Researcher: The target is a NIPSNAP domain-containing protein from Actinomycetes.

Target sequence: MFYEIRRYRTWPGMRDEWVEYMEGTVIPYMTGHGMAVVASLIDAEDPDGYLTMRRFASEAQHERVYAAVYETDRWKNEIYPMVEKLLDLDAVTVTRAAPTPHSPQP

Starting nanobody: QVQLVETGGGLVQPGGSLRLSCTASGFSLRYDPTTWYRQAPGKQRELVAVIRPYGGKTNYTDSVRGRFTISRDNTKNMVYLQMNSLKPEDTAVYYCNVANTRSWGQGTQVTVSS

Folding the sequences together gives this model.
């Protein structure tokens, strides 16, 4: 089991709109395709900063979920264009993390 | 773990060409932006080129614009940097990175010298 921690930066002034879209459209879409999205967070110090976390059982499950989410017409033609409008995608940061033996499970 | 592998570097004369390749194990290059960086001895790592997924929007640092081309082959899960009209100032170790992960490959050395 591992986590994928994603830090995004929105374009200036876009974070409220991004959170609304992420929580109203993107997260339900992702969870409907089997992705475990376990956090939706804003950066307390950076007004354009946003964080999310995903949990995966294995690399194989990660590959299946990523294909199911990202290789659809809806992702490519509807969701990704909106994401690109709201986020500075060149500033994305991805960190992989493993839970400790006694880690609380979100 | 994400592991990045850069290949295709070498020694070339000024005006020559090289094609660099980037692959990643444990991570797909097709879903997130991929960036080429370079680092000359004693200097900070600098952005060279970026390619985004879906539609493949690209951007370049000014010193390489018109000479370097970043591209993606989704069927091979590879990103390339075609470097033409090479100059001595392009001499550096070249690195790729996906989604600005904290893991870096060993890079590939490009040396432009007469």
């Amino acid at each position: 089991m591992f986590y994928e921690i994603r830090r995004y930066r929105t374009w200036p002034g876009m974070r409220d709109e991004w959170v609304e879209y992420m929580e109203g459209t993107v997260i339900p879409y992702m969870t409907g395709h089997g992705m475990a999205v376990v956090a939706s967070l804003i950066d307390a110090e950076d007004p354009d900063g946003y964080l999310t976390m995903r949990r995966f059982a294995s690399e194989a499950q990660h590959e299946r979920v990523y294909a199911a989410v990202y290789e659809t017409d809806r992702w490519k033609n509807e969701i990704y264009p909106m994401v690109e409008k709201l986020l500075d995608l060149d500033a994305v940061t991805v960190t992989r993390a493993a839970p400790t033996p006694h880690s609380p499970q979100p | 773990q994400v592991q990045l592998v850069e290949t295709g570097g070498g020694l070339v004369q000024p005006g020559g060409s090289l094609r660099l390749s980037c692959t990643a194990s444990g991570f797909s290059l097709r879903y997130d932006p991929t960036t080429w960086y370079r680092q000359a001895p004693g200097k900070q790592r600098e952005l060279v080129a970026v390619i985004r997924p879906y539609g493949g929007k690209t951007n370049y640092t000014d010193s390489v614009r018109g000479r370097f081309t970043i591209s993606r082959d989704n069927t091979k899960n590879m990103v390339y940097l075609q470097m033409n009209s090479l100059k001595p100032e392009d001499t550096a170790v070249y690195y790729c990175n996906v989604a600005n992960t904290r893991s870096w490959g060993q890079g590939t050395q490009v040396t432009v010298s007469s």

Modeller: All structures and binding effects here are computed predictions, not experimental measurements.

Researcher: Numbering each chain sequentially, what do the nanobody mutations Phe27 to Leu and Pro53 to Ile do?

Modeller: Predicted binding is essentially unchanged, so the start remains the running best. Leu27 in CDR1 still rests against target Val94, and Ile53 in CDR2 against target Tyr80. Both swaps preserve nonpolar contacts, which may explain the tolerance.

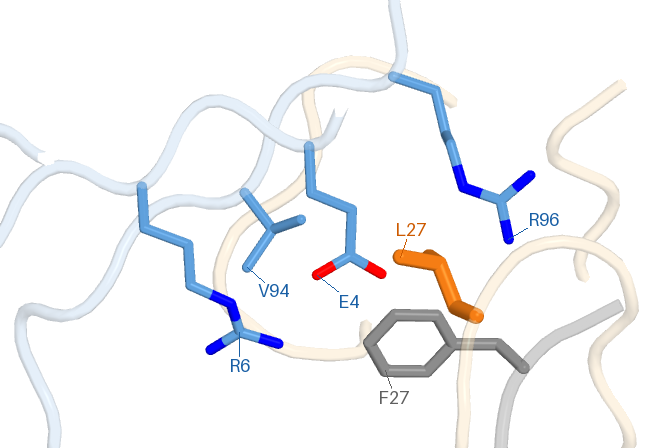
Phe27 to Leu near target Val94, with old side chains gray, new ones orange and target residues blue. Here and below, any dashes link polar atoms that lie close in one sampled model; the text follows the consensus of the predictions, so the two can differ.

Researcher: What about Tyr31 to Arg with Ala99 to Pro?

Modeller: Predicted affinity falls sharply, and no reliable binding pose emerges. Tyr31 originally lies against the target's helical Tyr66, Tyr70 and Glu71, while Ala99 in CDR3 hydrogen-bonds backbone to backbone with target Val94. Arginine lacks the aromatic ring and proline the backbone NH, so either could be responsible.

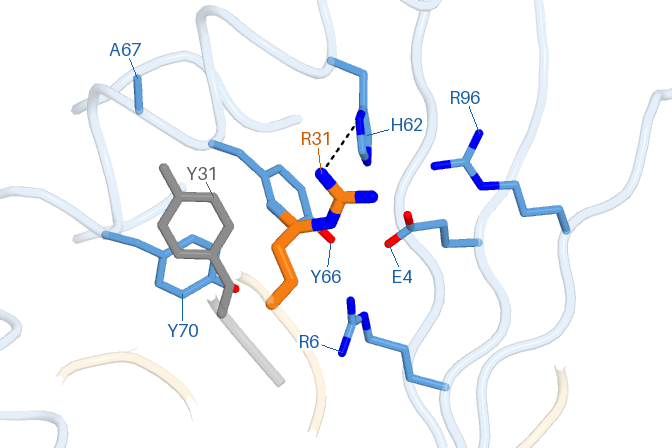
Tyr31 to Arg near target Tyr66 and Tyr70.

Researcher: And Asp32 to Trp with Arg52 to Lys?

Modeller: The modelled interaction gets weaker. Trp32 trades a salt bridge with target Arg6 for contact with target Tyr70 and Leu89. Arg52 bridges target Glu84 and Asp90, whereas lysine reaches only Glu84. The pose also shifts, costing binder Lys57 its salt bridge and Ala99 its hold on target Val94.

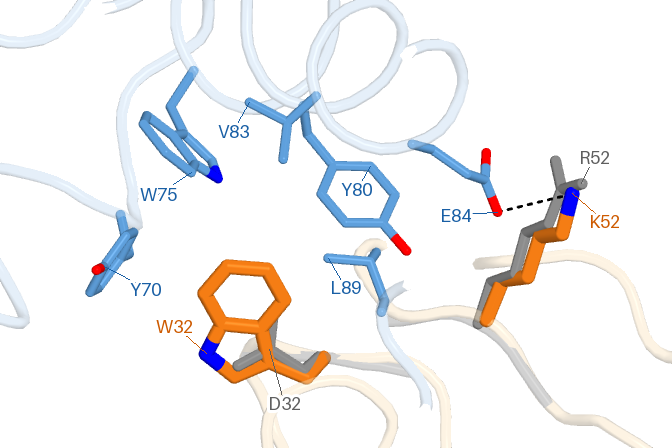
Asp32 to Trp and Arg52 to Lys near target Tyr70, Glu84 and Leu89, with the old binder laid onto the new pose.

Researcher: Next is Tyr54 to Gln with Ala99 to Phe.

Modeller: Predicted binding is reduced. Tyr54 nestles against target Trp75, Lys76 and Tyr80; glutamine hydrogen-bonds to the Lys76 backbone but gives up Trp75. Phe99 keeps alanine's contacts, while binder Gly26 loses its backbone hydrogen bond to target Arg96. Lost aromatic packing may contribute.

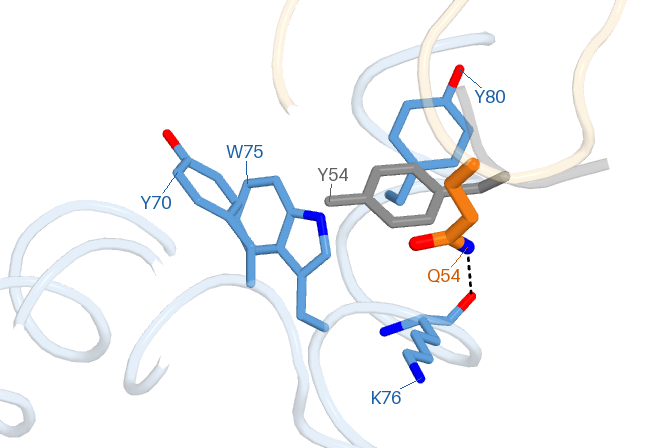
Tyr54 to Gln among target Trp75, Lys76 and Tyr80.

Researcher: How do Gly26 to Asn and Ala99 to Ile fare?

Modeller: Predicted affinity falls. Ile99 adds contact with target Val92, but Asn26 only grazes target Arg96, without glycine's hydrogen bond, and binder Lys57 loses its salt bridge. The extra packing apparently cannot compensate.

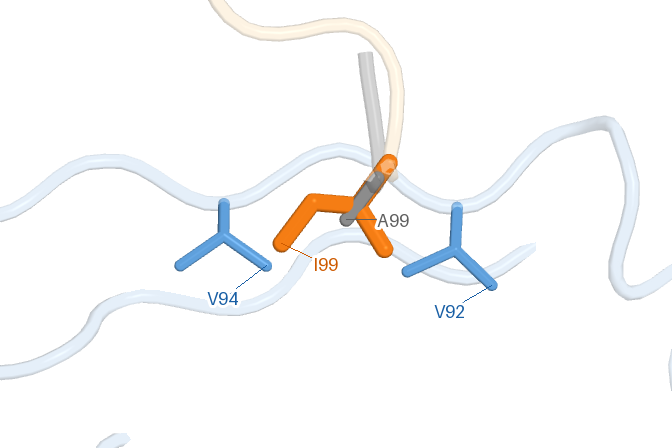
Ala99 to Ile beside target Val92 and Val94.

Researcher: What happens with Arg52 to Tyr and Asn59 to Arg?

Modeller: The modelled interaction gets stronger, making this the running best. Tyr52 gives up arginine's salt bridges but lies against target Leu89 and Asp90, hydrogen-bonding to the latter. Arg59 forms a salt bridge with that aspartate, where asparagine had no lasting contact. Together they plausibly add packing while keeping the acid paired.

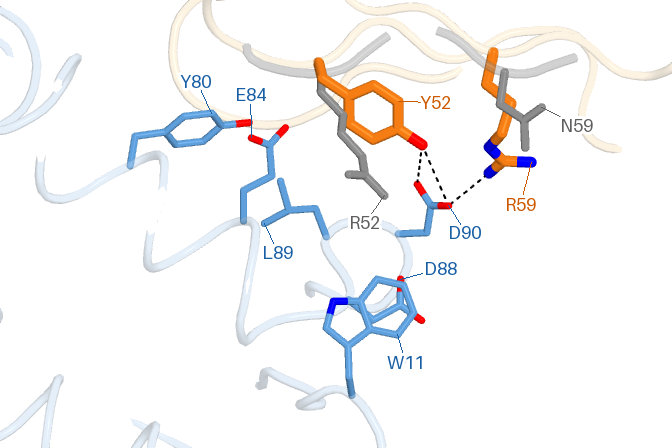
Arg52 to Tyr and Asn59 to Arg near target Glu84, Leu89 and Asp90.

Researcher: From there, Gly26 to Gln with Tyr52 to Glu?

Modeller: Predicted binding is much weaker. Gln26 preserves the backbone hydrogen bond to target Arg96. Glu52, however, replaces the ring with a negative charge close to target Glu84 and Asp90, so repulsion is the likely cause.

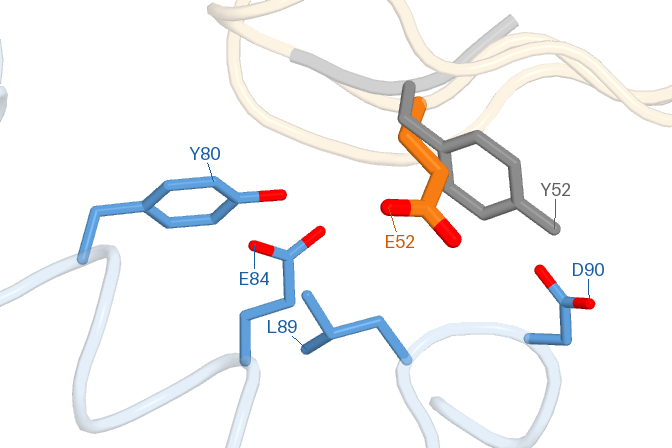
Tyr52 to Glu near target Glu84 and Asp90.

Researcher: And Lys57 to Ser with Arg102 to Ile?

Modeller: Predicted affinity drops. Ser57 is short and neutral, so the salt bridge with target Glu84 disappears. Ile102 loses only a glancing contact with target Thr95, making the missing charge pair the more plausible explanation.

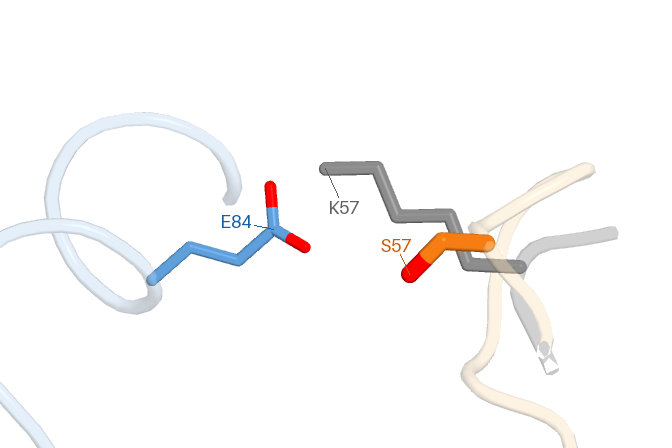
Lys57 to Ser near target Glu84.

Researcher: What about Asp32 to Asn with Arg102 to Phe?

Modeller: The modelled interaction gets far weaker. Asparagine resembles aspartate in size but lacks its charge, and the salt bridge to target Arg6 fades to a faint touch. Phe102 skims target Thr95 as arginine does. That suggests the charge at 32 matters, though binder Pro33 also loses target Leu89.

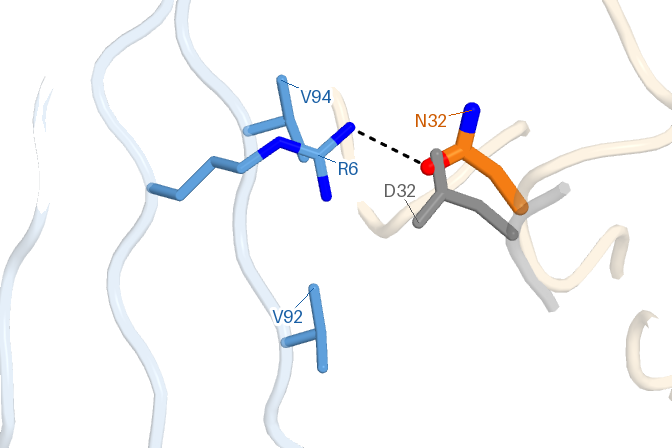
Asp32 to Asn near target Arg6 and Val94.

Researcher: Now Tyr52 to Ile with Pro53 to Tyr?

Modeller: Predicted binding is greatly reduced. Ile52 keeps target Leu89 but loses both packing and hydrogen bonding with target Asp90. Tyr53 gains a hydrogen bond to target Trp75 while surrendering proline's backbone bond to target Tyr80. Replacing rigid proline might also loosen the loop.

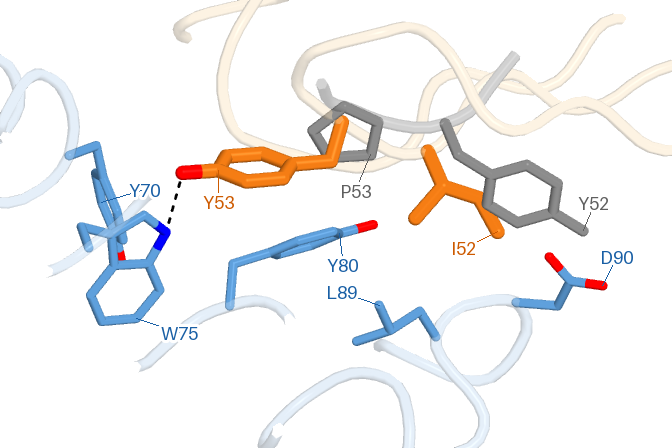
Tyr52 to Ile and Pro53 to Tyr near target Trp75, Tyr80, Leu89 and Asp90.

Researcher: How about Arg59 to Met and Ala99 to Tyr?

Modeller: Predicted affinity falls steeply. Neutral Met59 cannot keep the salt bridge with target Asp90. Tyr99 reaches target Arg6 and Thr93 but loses the backbone bond to target Val94. Binder Gly26 and Phe27 lose their contacts too, so the bulky ring may disturb the fit along this strand.

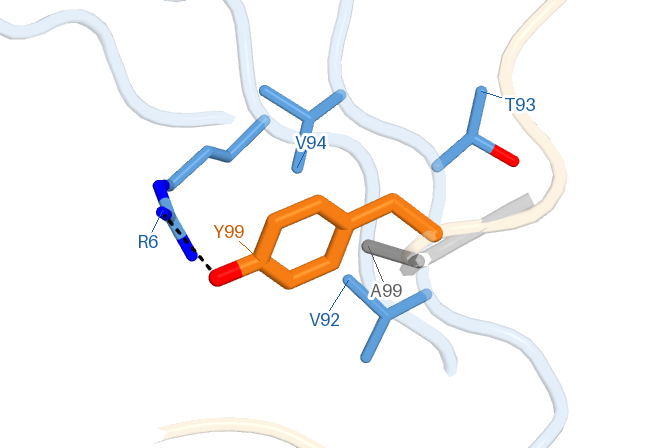
Ala99 to Tyr near target Arg6, Thr93 and Val94.

Researcher: And Arg30 to Leu with Asn100 to Trp?

Modeller: Predicted binding is far weaker. Leu30 gives up only a marginal contact with target Glu71. Asn100 hydrogen-bonds to the backbone of target Asp90 and Val92, whereas tryptophan lies against target Val94 and Arg96, and binder Gly26 and Phe27 lose their grip there. Bulk seems a poor substitute for the small amide.

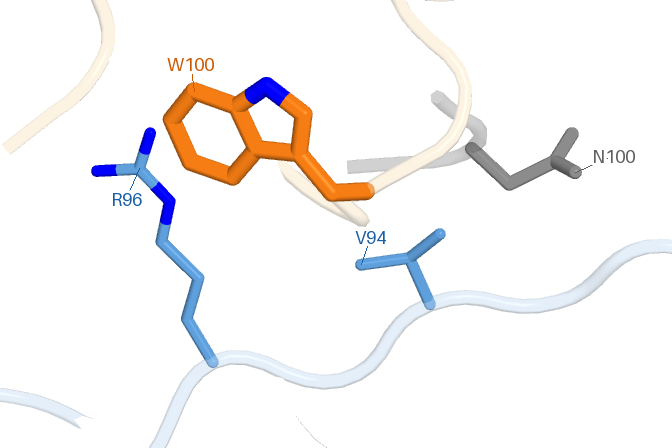
Asn100 to Trp near target Val94 and Arg96, with the old binder laid onto the new pose.

Researcher: What does Phe27 to Leu do alongside Arg102 to His?

Modeller: Predicted binding is improved, and this becomes the running best. Leu27 now touches target Tyr66 as well as Val94, while His102 brushes target Thr93, Val94 and Thr95. Leucine may fit better, but it brought no net gain in the first step, so neither mutation earns sole credit.

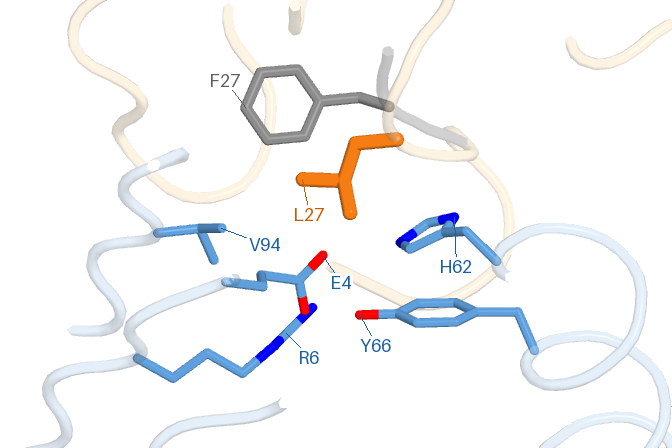
Phe27 to Leu near target Tyr66 and Val94.

Researcher: Next, Ala99 to Val with Asn100 to Leu?

Modeller: The modelled interaction gets much weaker. Val99 touches target Val92 and Leu100 touches target Val94, but both positions lose their hydrogen bonds to the target backbone. Nonpolar contact apparently cannot replace that polar pairing.

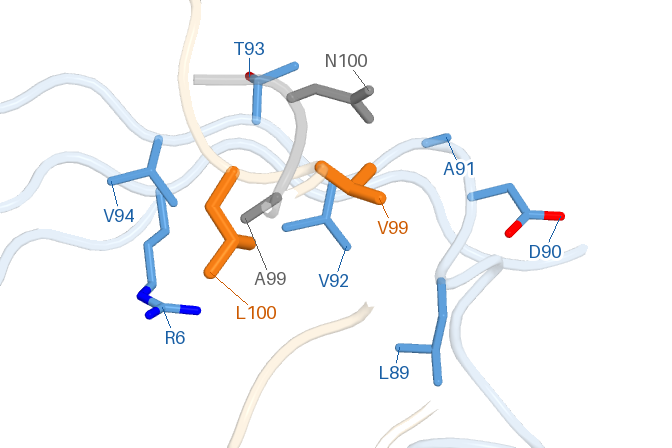
Ala99 to Val and Asn100 to Leu beside target Asp90, Val92 and Val94.

Researcher: What about Tyr31 to His with Tyr52 to Phe?

Modeller: Predicted affinity falls. Both rings keep their neighbours, but His31 loses the hydrogen bond to target Glu71 and Phe52 the one to target Asp90. Binder Lys57 also loses its salt bridge. One or both tyrosine hydroxyls probably matter against these acids.

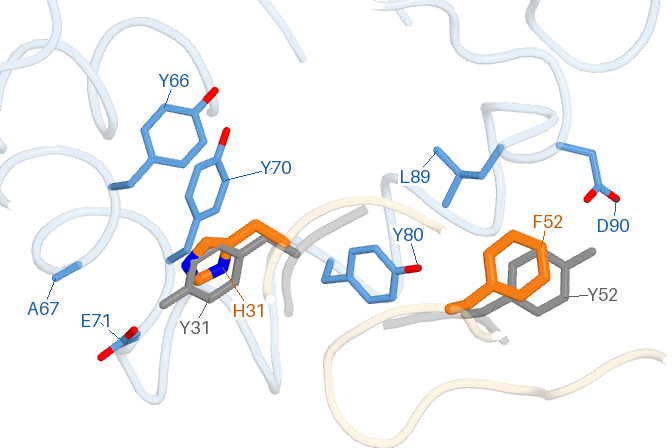
Tyr31 to His and Tyr52 to Phe near target Tyr66, Glu71, Leu89 and Asp90.

Researcher: And Thr34 to Val with Thr101 to Val?

Modeller: Predicted affinity rises, and both mutations join the running best. Position 34 makes no consistent target contact with either residue, and 101 touches target Val94 with both. The contacts don't explain the gain, though replacing a hydroxyl with a methyl may suit that nonpolar neighbour.

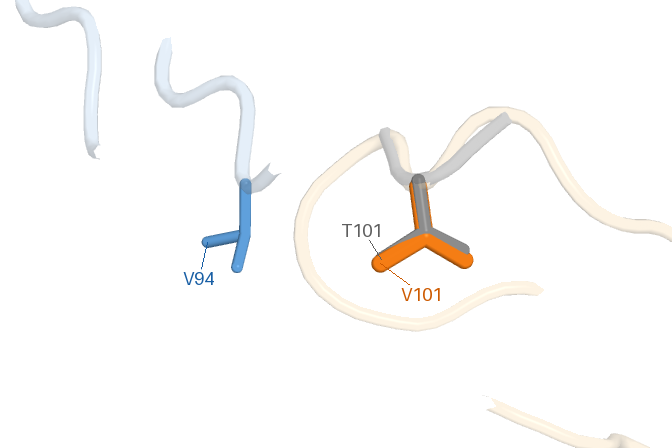
Thr101 to Val beside target Val94.

Researcher: How do Leu27 to Phe and Arg59 to Asn fare?

Modeller: Predicted binding is reduced. Restoring these starting residues removes the contact between position 27 and target Tyr66, and the salt bridge between 59 and target Asp90. At least one of these interactions seems useful.

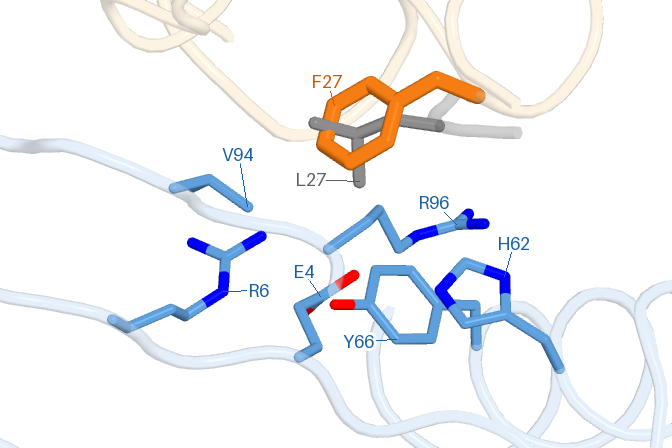
Leu27 to Phe near target Tyr66 and Val94.

Researcher: What about Tyr52 to Thr with Tyr54 to Phe?

Modeller: The modelled interaction gets weaker. Short Thr52 loses target Leu89 and hardly reaches target Asp90. Phe54 keeps its packing but, lacking a hydroxyl, loses hydrogen bonds to target Trp75 and the Tyr70 backbone. Either loss could contribute.

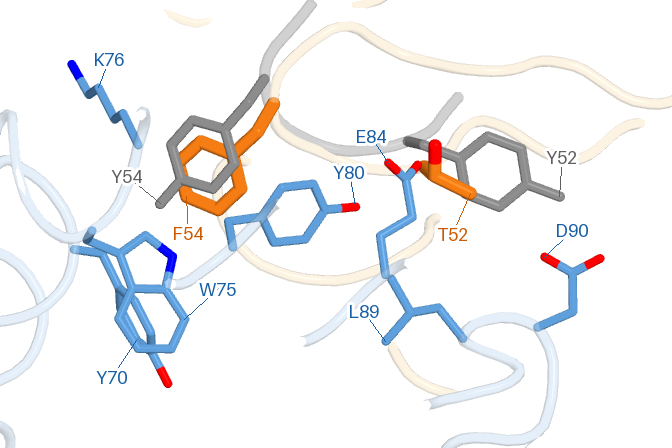
Tyr52 to Thr and Tyr54 to Phe near target Tyr70, Trp75, Leu89 and Asp90.

Researcher: Which design is best overall?

Modeller: The one carrying Phe27 to Leu, Thr34 to Val, Arg52 to Tyr, Asn59 to Arg, Thr101 to Val and Arg102 to His. Its predicted binding is far stronger than the start's, and its interface is confidently modelled.

Final sequence: QVQLVETGGGLVQPGGSLRLSCTASGLSLRYDPVTWYRQAPGKQRELVAVIYPYGGKTRYTDSVRGRFTISRDNTKNMVYLQMNSLKPEDTAVYYCNVANVHSWGQGTQVTVSS

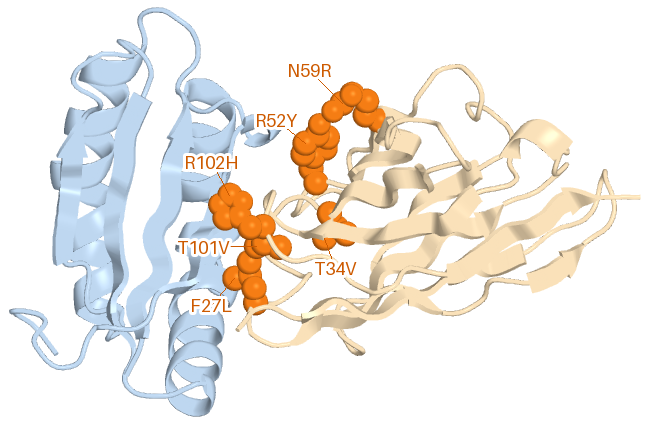
The final complex, with the target pale blue, the binder pale orange and changed side chains as orange spheres.

Researcher: What does this target want from a binder?

Modeller: Mutations came in pairs, so individual preferences are inferred. The predictions favor tyrosines that both pack and hydrogen-bond: binder 31 at target Glu71, 52 at target Leu89 and Asp90, and 54 at target Trp75. They favor complementary charges, with binder Asp32, Lys57 and Arg59 facing target Arg6, Glu84 and Asp90 respectively. Around target Val94, they favor modest nonpolar side chains such as binder Leu27 and Val101, with small Ala99 and polar Asn100 bonding to the target backbone. They disfavor an acid at binder 52, bulk at 99 or 100, and giving up those salt bridges or tyrosine hydroxyls.